The starting design is a 68-residue helical minibinder, set against a FAS1 domain-containing protein from Burkholderiales. All structures and outcomes here are computed rather than measured, so any effect on binding may be mistaken.

Target: MKTHSLPALLFAATLALSAGTANASDLVDTADTSGGFKMFLASVKAAGMTDSLRHQGPFTVFAPSDEAFAKLPEGEVESLMKDKAKLARMLSRHIVPGKLLVAEVKPGPVKTIQGDSIKLTSDNGMITVDGARVTQSDLKADNGVIQVIDKVILP

Starting binder: MARRREFRAMFEAMSEALGMDIDDLIEFYRLRVRRLRARGRERSAEYYEDLVEYLEEERRRRRRRRRR

The two are predicted to dock like this:
């Protein structure tokens, strides 16, 4: 019986860490629940990377918000979606092996899951990743962590 | 808007590639319009505003079909 719009709001107010289901939230679930990552998650699915982000890791995912995608040059989003190989290469620059909390970030290059490098900076608490600013940090998932960024990282 | 064929092809490609529904695409392209206007890119903003209008019309057509 699914009558209902039960007090789902009340559960949200309980911080979603209720013991009943608190054990599992993979990187995909965490991004989906946070909201504002529809373009990123759709891109992950289109590139065939959903199962990796659900079941592999640990990863640090530098997830661009929907607003970050809206900053891409005119036609670039559409161009990426027409070319799966280009899309996968772009997405792979957003995923780093290991769990990097912002307090543990060391300036310098880190290798992505594709083996190329992206550059982290840390200056007075402001973290950037290849020039993209982390705007919300340490969204924890069972298999990693999400750092929200304000631009899409391009190769 | 003489670009309706282009907009339909774009909508179908984005919907197929991403699995995003028409409401999500409208929301995304509205963000794009707002961003372009904030940077003074009016001609580009008008292009995407026309795309949003196309998508809104398409959403309305789909709502009418569901009445059948």
């Amino acid at each position: 019986m699914k009558t209902h719009s039960l007090p789902a709001l009340l559960f949200a107010a309980t911080l979603a860490l209720s013991a009943g289901t608190a054990n599992a939230s993979d990187l995909v679930d965490t991004a989906d629940t946070s909201g504002g990552f529809k373009m990123f998650l759709a891109s992950v699915k289109a590139a065939g990377m959903t199962d990796s982000l659900r079941h592999q890791g640990p990863f640090t995912v530098f997830a661009p918000s929907d607003e970050a995608f809206a900053k891409l040059p005119e036609g670039e989003v559409e161009s990426l979606m027409k070319d799966k190989a280009k899309l996968a290469r772009m997405l792979s620059r957003h995923i780093v092996p290991g769990k990097l909390l912002v307090a543990e970030v060391k300036p310098g290059p880190v290798k992505t899951i594709q083996g190329d490098s992206i550059k982290l900076t840390s200056d007075n608490g402001m973290i950037t990743v290849d020039g993209a600013r982390v705007t919300q940090s340490d969204l924890k998932a069972d298999n990693g962590v999400i750092q929200v960024i304000d631009k899409v990282i391009l190769p | 808007m003489a670009r309706r064929r282009e907009f339909r092809a774009m909508f179908e490609a984005m919907s197929e590639a991403l699995g995003m529904d028409i409401d999500d695409l409208i929301e995304f392209y509205r963000l794009r319009v707002r961003r372009l206007r904030a940077r003074g890119r009016e001609r580009s903003a008008e292009y995407y505003e026309d795309l949003v209008e196309y998508l809104e019309e398409e959403r309305r057509r789909r709502r009418r079909r569901r009445r059948r």

The binder's second helix lies across the target, placing Phe28 among the target's Met39, Phe69, Ala70 and Val77. From the first helix and the following loop, Met14, Leu18 and Met20 together cover the target's Met39, Ala42 and Met81. Around this nonpolar centre, the binder's Asp24 and Glu27 pair with the target's Lys38, while its Arg41, Ser44 and Tyr48 gather at the target's Glu74.

## Mutant 1

Q: The binder's Phe28 touches the target's Met39, Phe69, Ala70 and Val77. Does Phe28 to Thr help or hurt predicted binding?

A: It hurts badly, and no reliable pose emerges. Threonine is probably too small and polar to fill the ring's place.

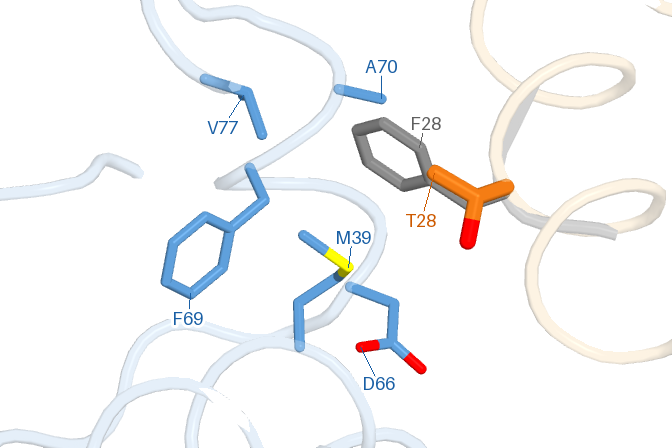
Phe28 to Thr, laid onto the earlier pose near Met39, Phe69, Ala70 and Val77, with the old side chain gray, the new one orange and target residues blue. Throughout, dashed lines are the polar contacts of just the one model drawn; the text counts only contacts that most of the models share.

## Mutant 2

Q: The binder's Leu31 rests against the target's Asp66 and Glu67. How does Leu31 to Gln affect the modelled bound state?

A: It is greatly destabilised, and the binder's placement becomes uncertain. Even acidic residues have carbon stems, which leucine may cover better than a polar amide can.

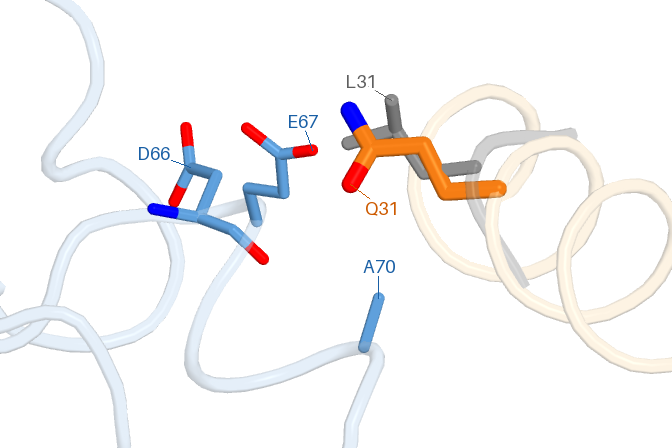
Leu31 to Gln, with the target's Asp66, Glu67 and Ala70.

## Mutant 3

Q: Take the same leucine, beside the target's Asp66 and Glu67. Is predicted binding up, down or flat after Leu31 to Pro?

A: Far down, with no dependable pose. Proline lacks leucine's reach and cannot donate a backbone hydrogen bond, so it probably also distorts the second helix.

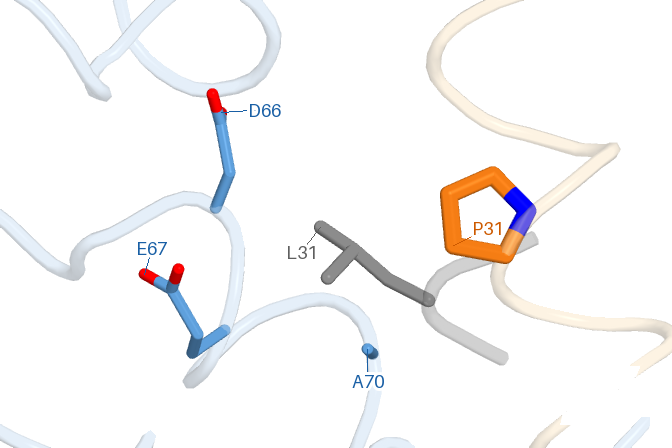
Leu31 to Pro, with the target's Asp66, Glu67 and Ala70.

## Mutant 4

Q: Ala9, in the binder's first helix, makes no lasting contact with the target. Does Ala9 to Glu retain, exceed or fall short of the starting design's predicted binding?

A: It exceeds it, and this becomes the best design so far. The glutamate also stays clear of the target, so contacts do not explain the gain. An added negative charge may suit this arginine-rich binder.

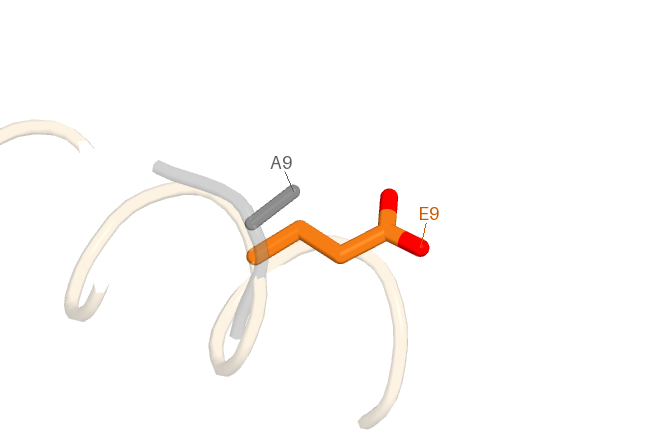
Ala9 to Glu, with no target residue near enough to draw.

## Mutant 5

Q: The binder's Arg34 pairs with the target's Glu67 at the start, but has no steady partner in the best design so far. What happens to predicted binding with Arg34 to Asn?

A: It stays about level, and the mutation is not kept. Asparagine finds no partner either. Elsewhere, the binder's Arg32 gains a salt bridge to the target's Glu78, and its Arg35 leaves the target's Ala70. The Glu67 pairing appears dispensable.

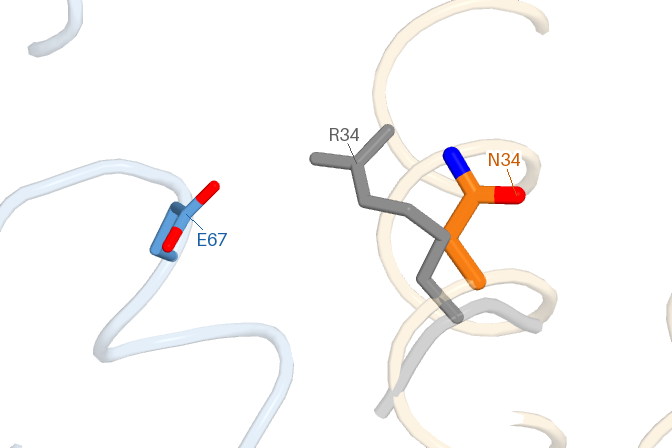
Arg34 to Asn, with the target's Glu67.

## Mutant 6

Q: Ser44, in the binder's third helix, hydrogen bonds to the target's Glu74. Does Ser44 to Lys help or hurt predicted binding?

A: It hurts, although the lysine lies against Glu74 and forms a salt bridge with it. The binder's Arg32 trades the target's Leu72 backbone for Glu78, and its Arg35 loses the target's Ala70. With the binder's Arg41 already near Glu74, another long positive side chain may crowd a spot that serine fits.

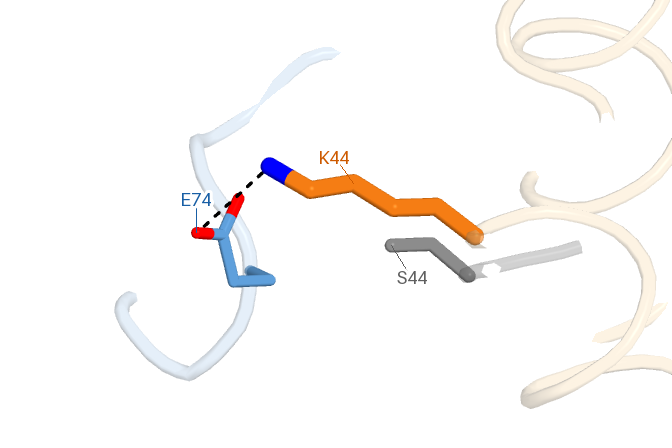
Ser44 to Lys, with the target's Glu74.

## Mutant 7

Q: Return to the binder's Phe28, among the target's Met39, Phe69, Ala70 and Val77. How does Phe28 to Glu affect the modelled bound state?

A: It is destabilised, and no trustworthy pose is found. Burying a charge among nonpolar side chains is costly, which probably adds to the loss of the ring.

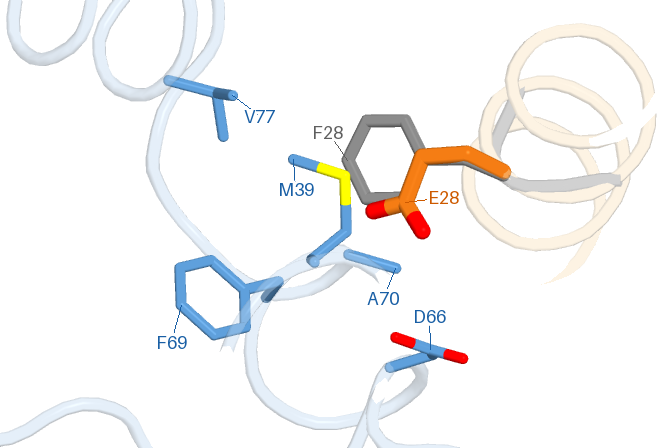
Phe28 to Glu, laid onto the earlier pose near the target's Met39, Phe69, Ala70 and Val77.

## Mutant 8

Q: The binder's Met14 touches the target's Glu78, and its Leu31 touches Asp66 and Glu67. Is predicted binding up, down or flat after Met14 to Val with Leu31 to Arg?

A: Sharply down, without a settled pose. Arginine might seem a natural partner for acidic residues, but the result fits a preference for leucine here. Valine's shorter reach could also be responsible, and the effects cannot be separated.

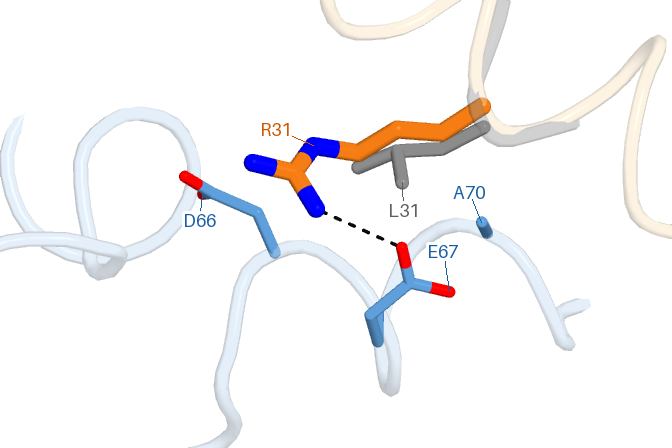
Leu31 to Arg, with the target's Asp66, Glu67 and Ala70.

## Mutant 9

Q: Again the binder's Met14 meets the target's Glu78, while its Phe28 sits in the nonpolar centre. Does Met14 to Gln with Phe28 to Tyr retain, exceed or fall short of the predicted binding of the best design so far?

A: It falls far short, and the pose is unresolved. Tyrosine keeps the ring but adds a hydroxyl that may lack room or a partner. Glutamine adds polarity too, so neither mutation can be blamed alone.

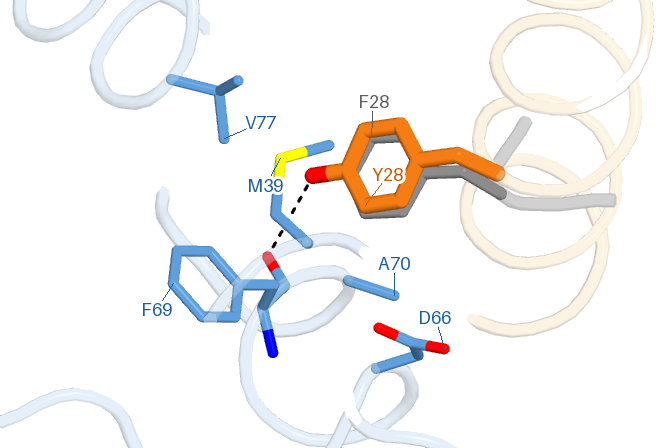
Phe28 to Tyr, with the target's Met39, Phe69, Ala70 and Val77.

## Mutant 10

Q: Arg32, in the binder's second helix, hydrogen bonds to the backbone of the target's Leu72. What happens to predicted binding with Arg32 to Gly?

A: It deteriorates, and the binder has no clear placement. Glycine leaves no side chain to meet the target, and its flexibility may loosen this central helix.

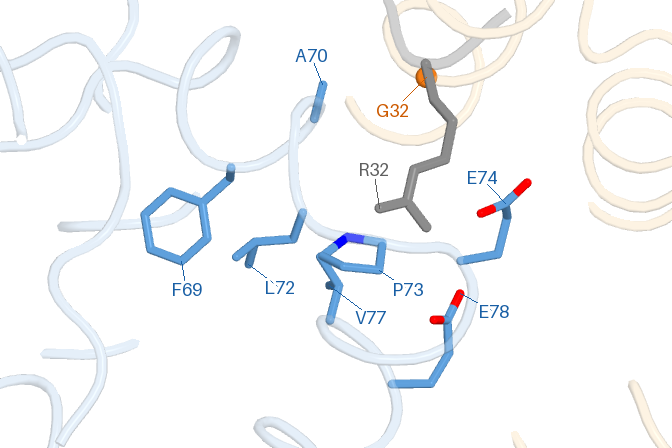
Arg32 to Gly, with target residues including Ala70, Leu72 and Glu78.

## Mutant 11

Q: The binder's Arg35 lies against the target's Ala70 and Lys71. Does Arg35 to Ser help or hurt predicted binding?

A: It helps greatly, and Ser35 joins Glu9 in the best design so far. Serine keeps the Ala70 contact and no longer reaches Lys71. Arginine holds a positive charge close to that lysine's, so relief of repulsion is the likely reason.

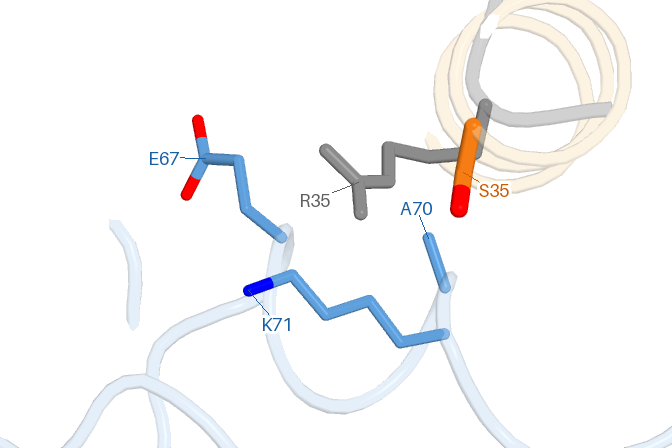
Arg35 to Ser, with the target's Glu67, Ala70 and Lys71.

## Mutant 12

Q: Asp23, in the binder's second helix, has no regular contact with the target. How does Asp23 to Glu affect the modelled bound state?

A: It is essentially unaltered, and Asp23 stays. Glutamate carries the same charge and also makes no steady contact, so the target probably senses little difference.

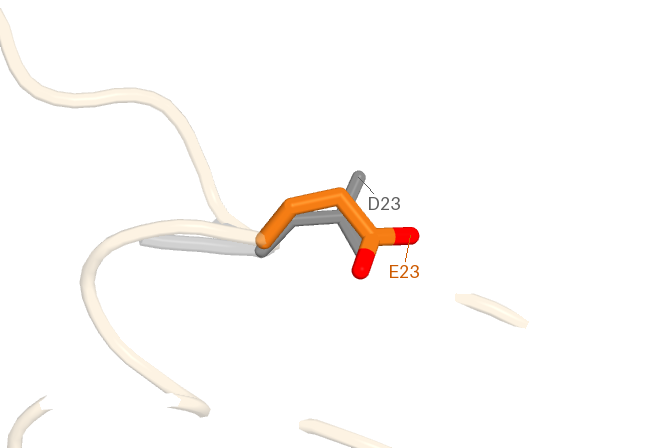
Asp23 to Glu, with no target residue within drawing range.

## Mutant 13

Q: The binder's Leu18 nestles against the target's Met39, Ala42 and Met81, and its Leu31 against Asp66 and Glu67. Is predicted binding up, down or flat after Leu18 to Lys with Leu31 to Val?

A: Far down. Lysine leaves Met39 and Ala42, touches the target's Ala46 and Met81, and hydrogen bonds to the Met81 backbone. Valine reaches only Glu67. The binder's Ala13 picks up the target's Lys82, while its Glu27 loses the salt bridge to Lys38. Both mutations give up nonpolar coverage, and either could drive the loss.

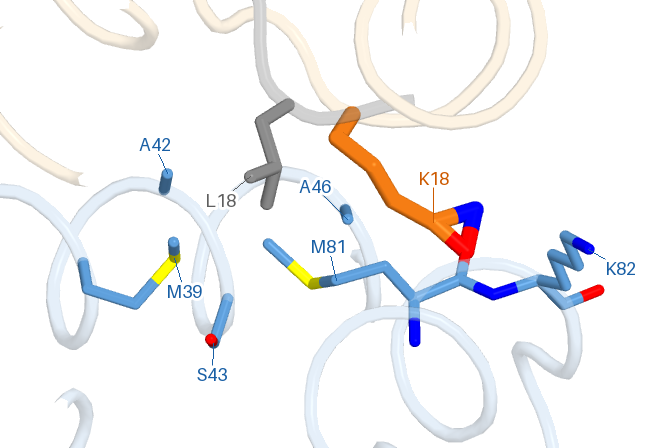
Leu18 to Lys, with target residues including Met39, Ala42, Ala46 and Met81.

## Mutant 14

Q: The binder's Phe28 currently contacts the target's Met39, Phe69 and Ala70. Does Phe28 to Leu retain, exceed or fall short of the predicted binding of the best design so far?

A: It falls far short. Leucine keeps Met39 and touches the target's Asp66, but loses Phe69 and Ala70. The binder's Arg32 switches from the target's Leu72 backbone to Glu78, and its Ser35 gains a hydrogen bond to the Ala70 backbone. Being nonpolar seems insufficient without the ring's size and shape.

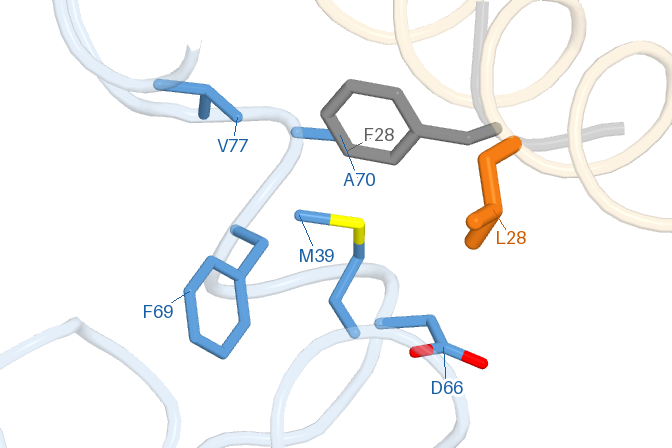
Phe28 to Leu, with the target's Met39, Asp66, Phe69 and Ala70.

## Mutant 15

Q: The binder's Arg32 bonds to the target's Leu72 backbone, while Asp50, in the binder's third helix, has no steady target contact. What happens to predicted binding with Arg32 to Val and Asp50 to Gly?

A: It improves, and both mutations enter the best design so far. Valine settles against the target's Ala70, the binder's Ser35 hydrogen bonds to that residue's backbone, and Gly50 stays off the interface. Unlike glycine at 32, valine offers a nonpolar surface, which may more than replace arginine's bond. Neither mutation is tested alone, so the credit cannot be assigned.

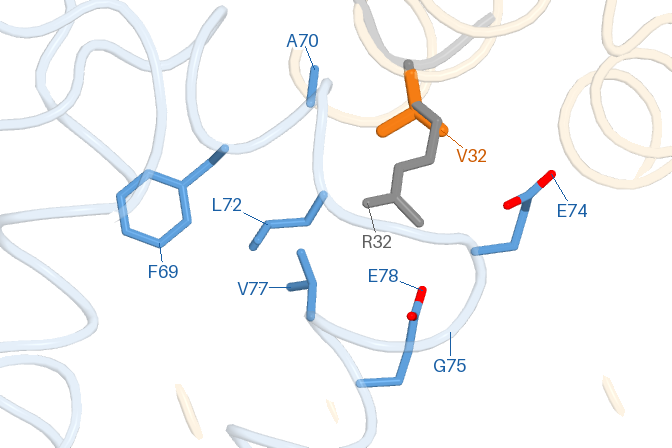
Arg32 to Val, with target residues including Phe69, Ala70 and Leu72.

## Mutant 16

Q: With Val32 in place, the binder's Phe28 touches the target's Met39, Phe69, Ala70 and Val77. Does Phe28 to Leu help or hurt predicted binding in this setting?

A: It hurts badly again. Leucine holds only Met39, suggesting that the neighbouring valine cannot make up for the missing ring.

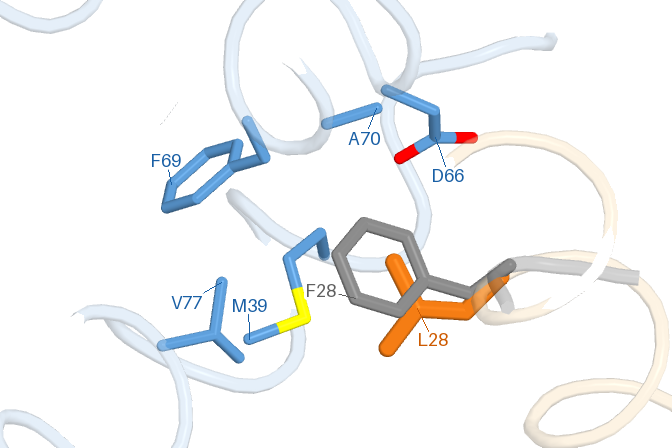
Phe28 to Leu, with the target's Met39, Phe69, Ala70 and Val77.

## Mutant 17

Q: The binder's Val32 touches the target's Ala70, while its Tyr48 leans on Glu74 and hydrogen bonds to the Gly75 backbone. How do Val32 to Leu and Tyr48 to Lys affect the modelled bound state?

A: It is strongly destabilised. Leucine still meets Ala70, but lysine abandons tyrosine's contacts for a salt bridge with the target's Glu78. The binder's Met10 and Met14 lose Glu78, and its Glu27 loses Lys38. Removing tyrosine is a plausible cause, though leucine's extra bulk may contribute.

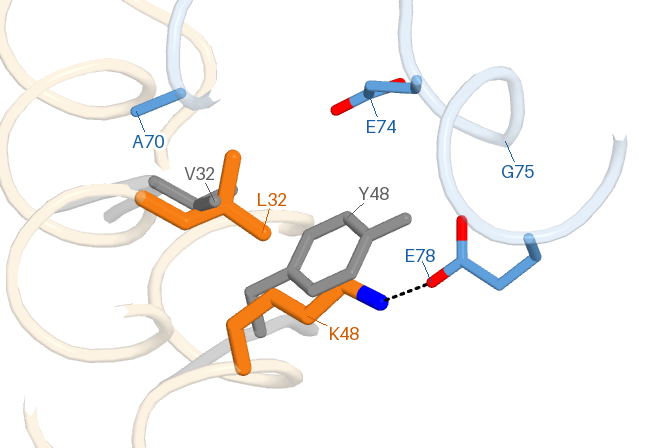
Tyr48 to Lys and Val32 to Leu, with the target's Ala70, Glu74, Gly75 and Glu78.

## What the target wants

The best design overall is mutant 15, carrying Ala9 to Glu, Arg32 to Val, Arg35 to Ser and Asp50 to Gly. It is predicted to bind far better than the start, with a confidently modelled interface.

Final binder: MARRREFREMFEAMSEALGMDIDDLIEFYRLVVRSLRARGRERSAEYYEGLVEYLEEERRRRRRRRRR

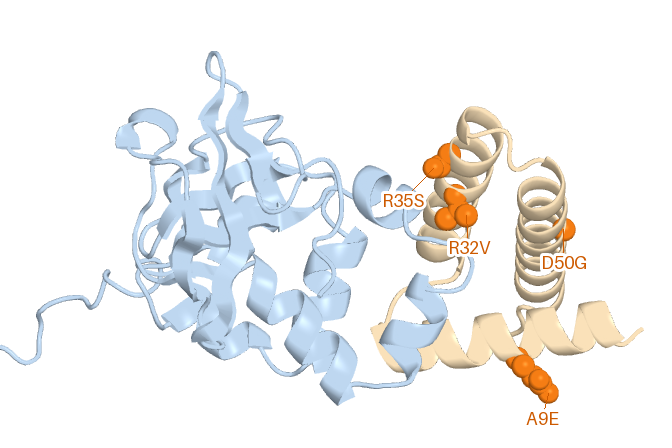
The final complex, with the target pale blue, the binder pale orange and side chains that differ from the start as orange spheres.

The predictions favor phenylalanine at binder position 28, against the target's Met39, Phe69, Ala70 and Val77, and leucine at 31, along Asp66 and Glu67. They also support keeping the binder's Met14, Leu18 and Tyr48, though these change only in double mutants.

Near the target's Ala70 and Lys71, they favor a small, uncharged serine at binder position 35 and, less certainly, valine at 32. Serine is also preferred to lysine at 44, beside the target's Glu74. The final model retains salt bridges from the binder's Asp24 and Glu27 to Lys38, and from its Arg41 to Glu74, though none is tested directly.

The predictions discourage smaller or polar replacements at 28, proline or glycine in the contacting helix, and arginine at 35 beside the target's Lys71. They also warn against trading a well-fitted side chain for a salt bridge, since the mutants that do so at 44 and 48 are both expected to bind less well.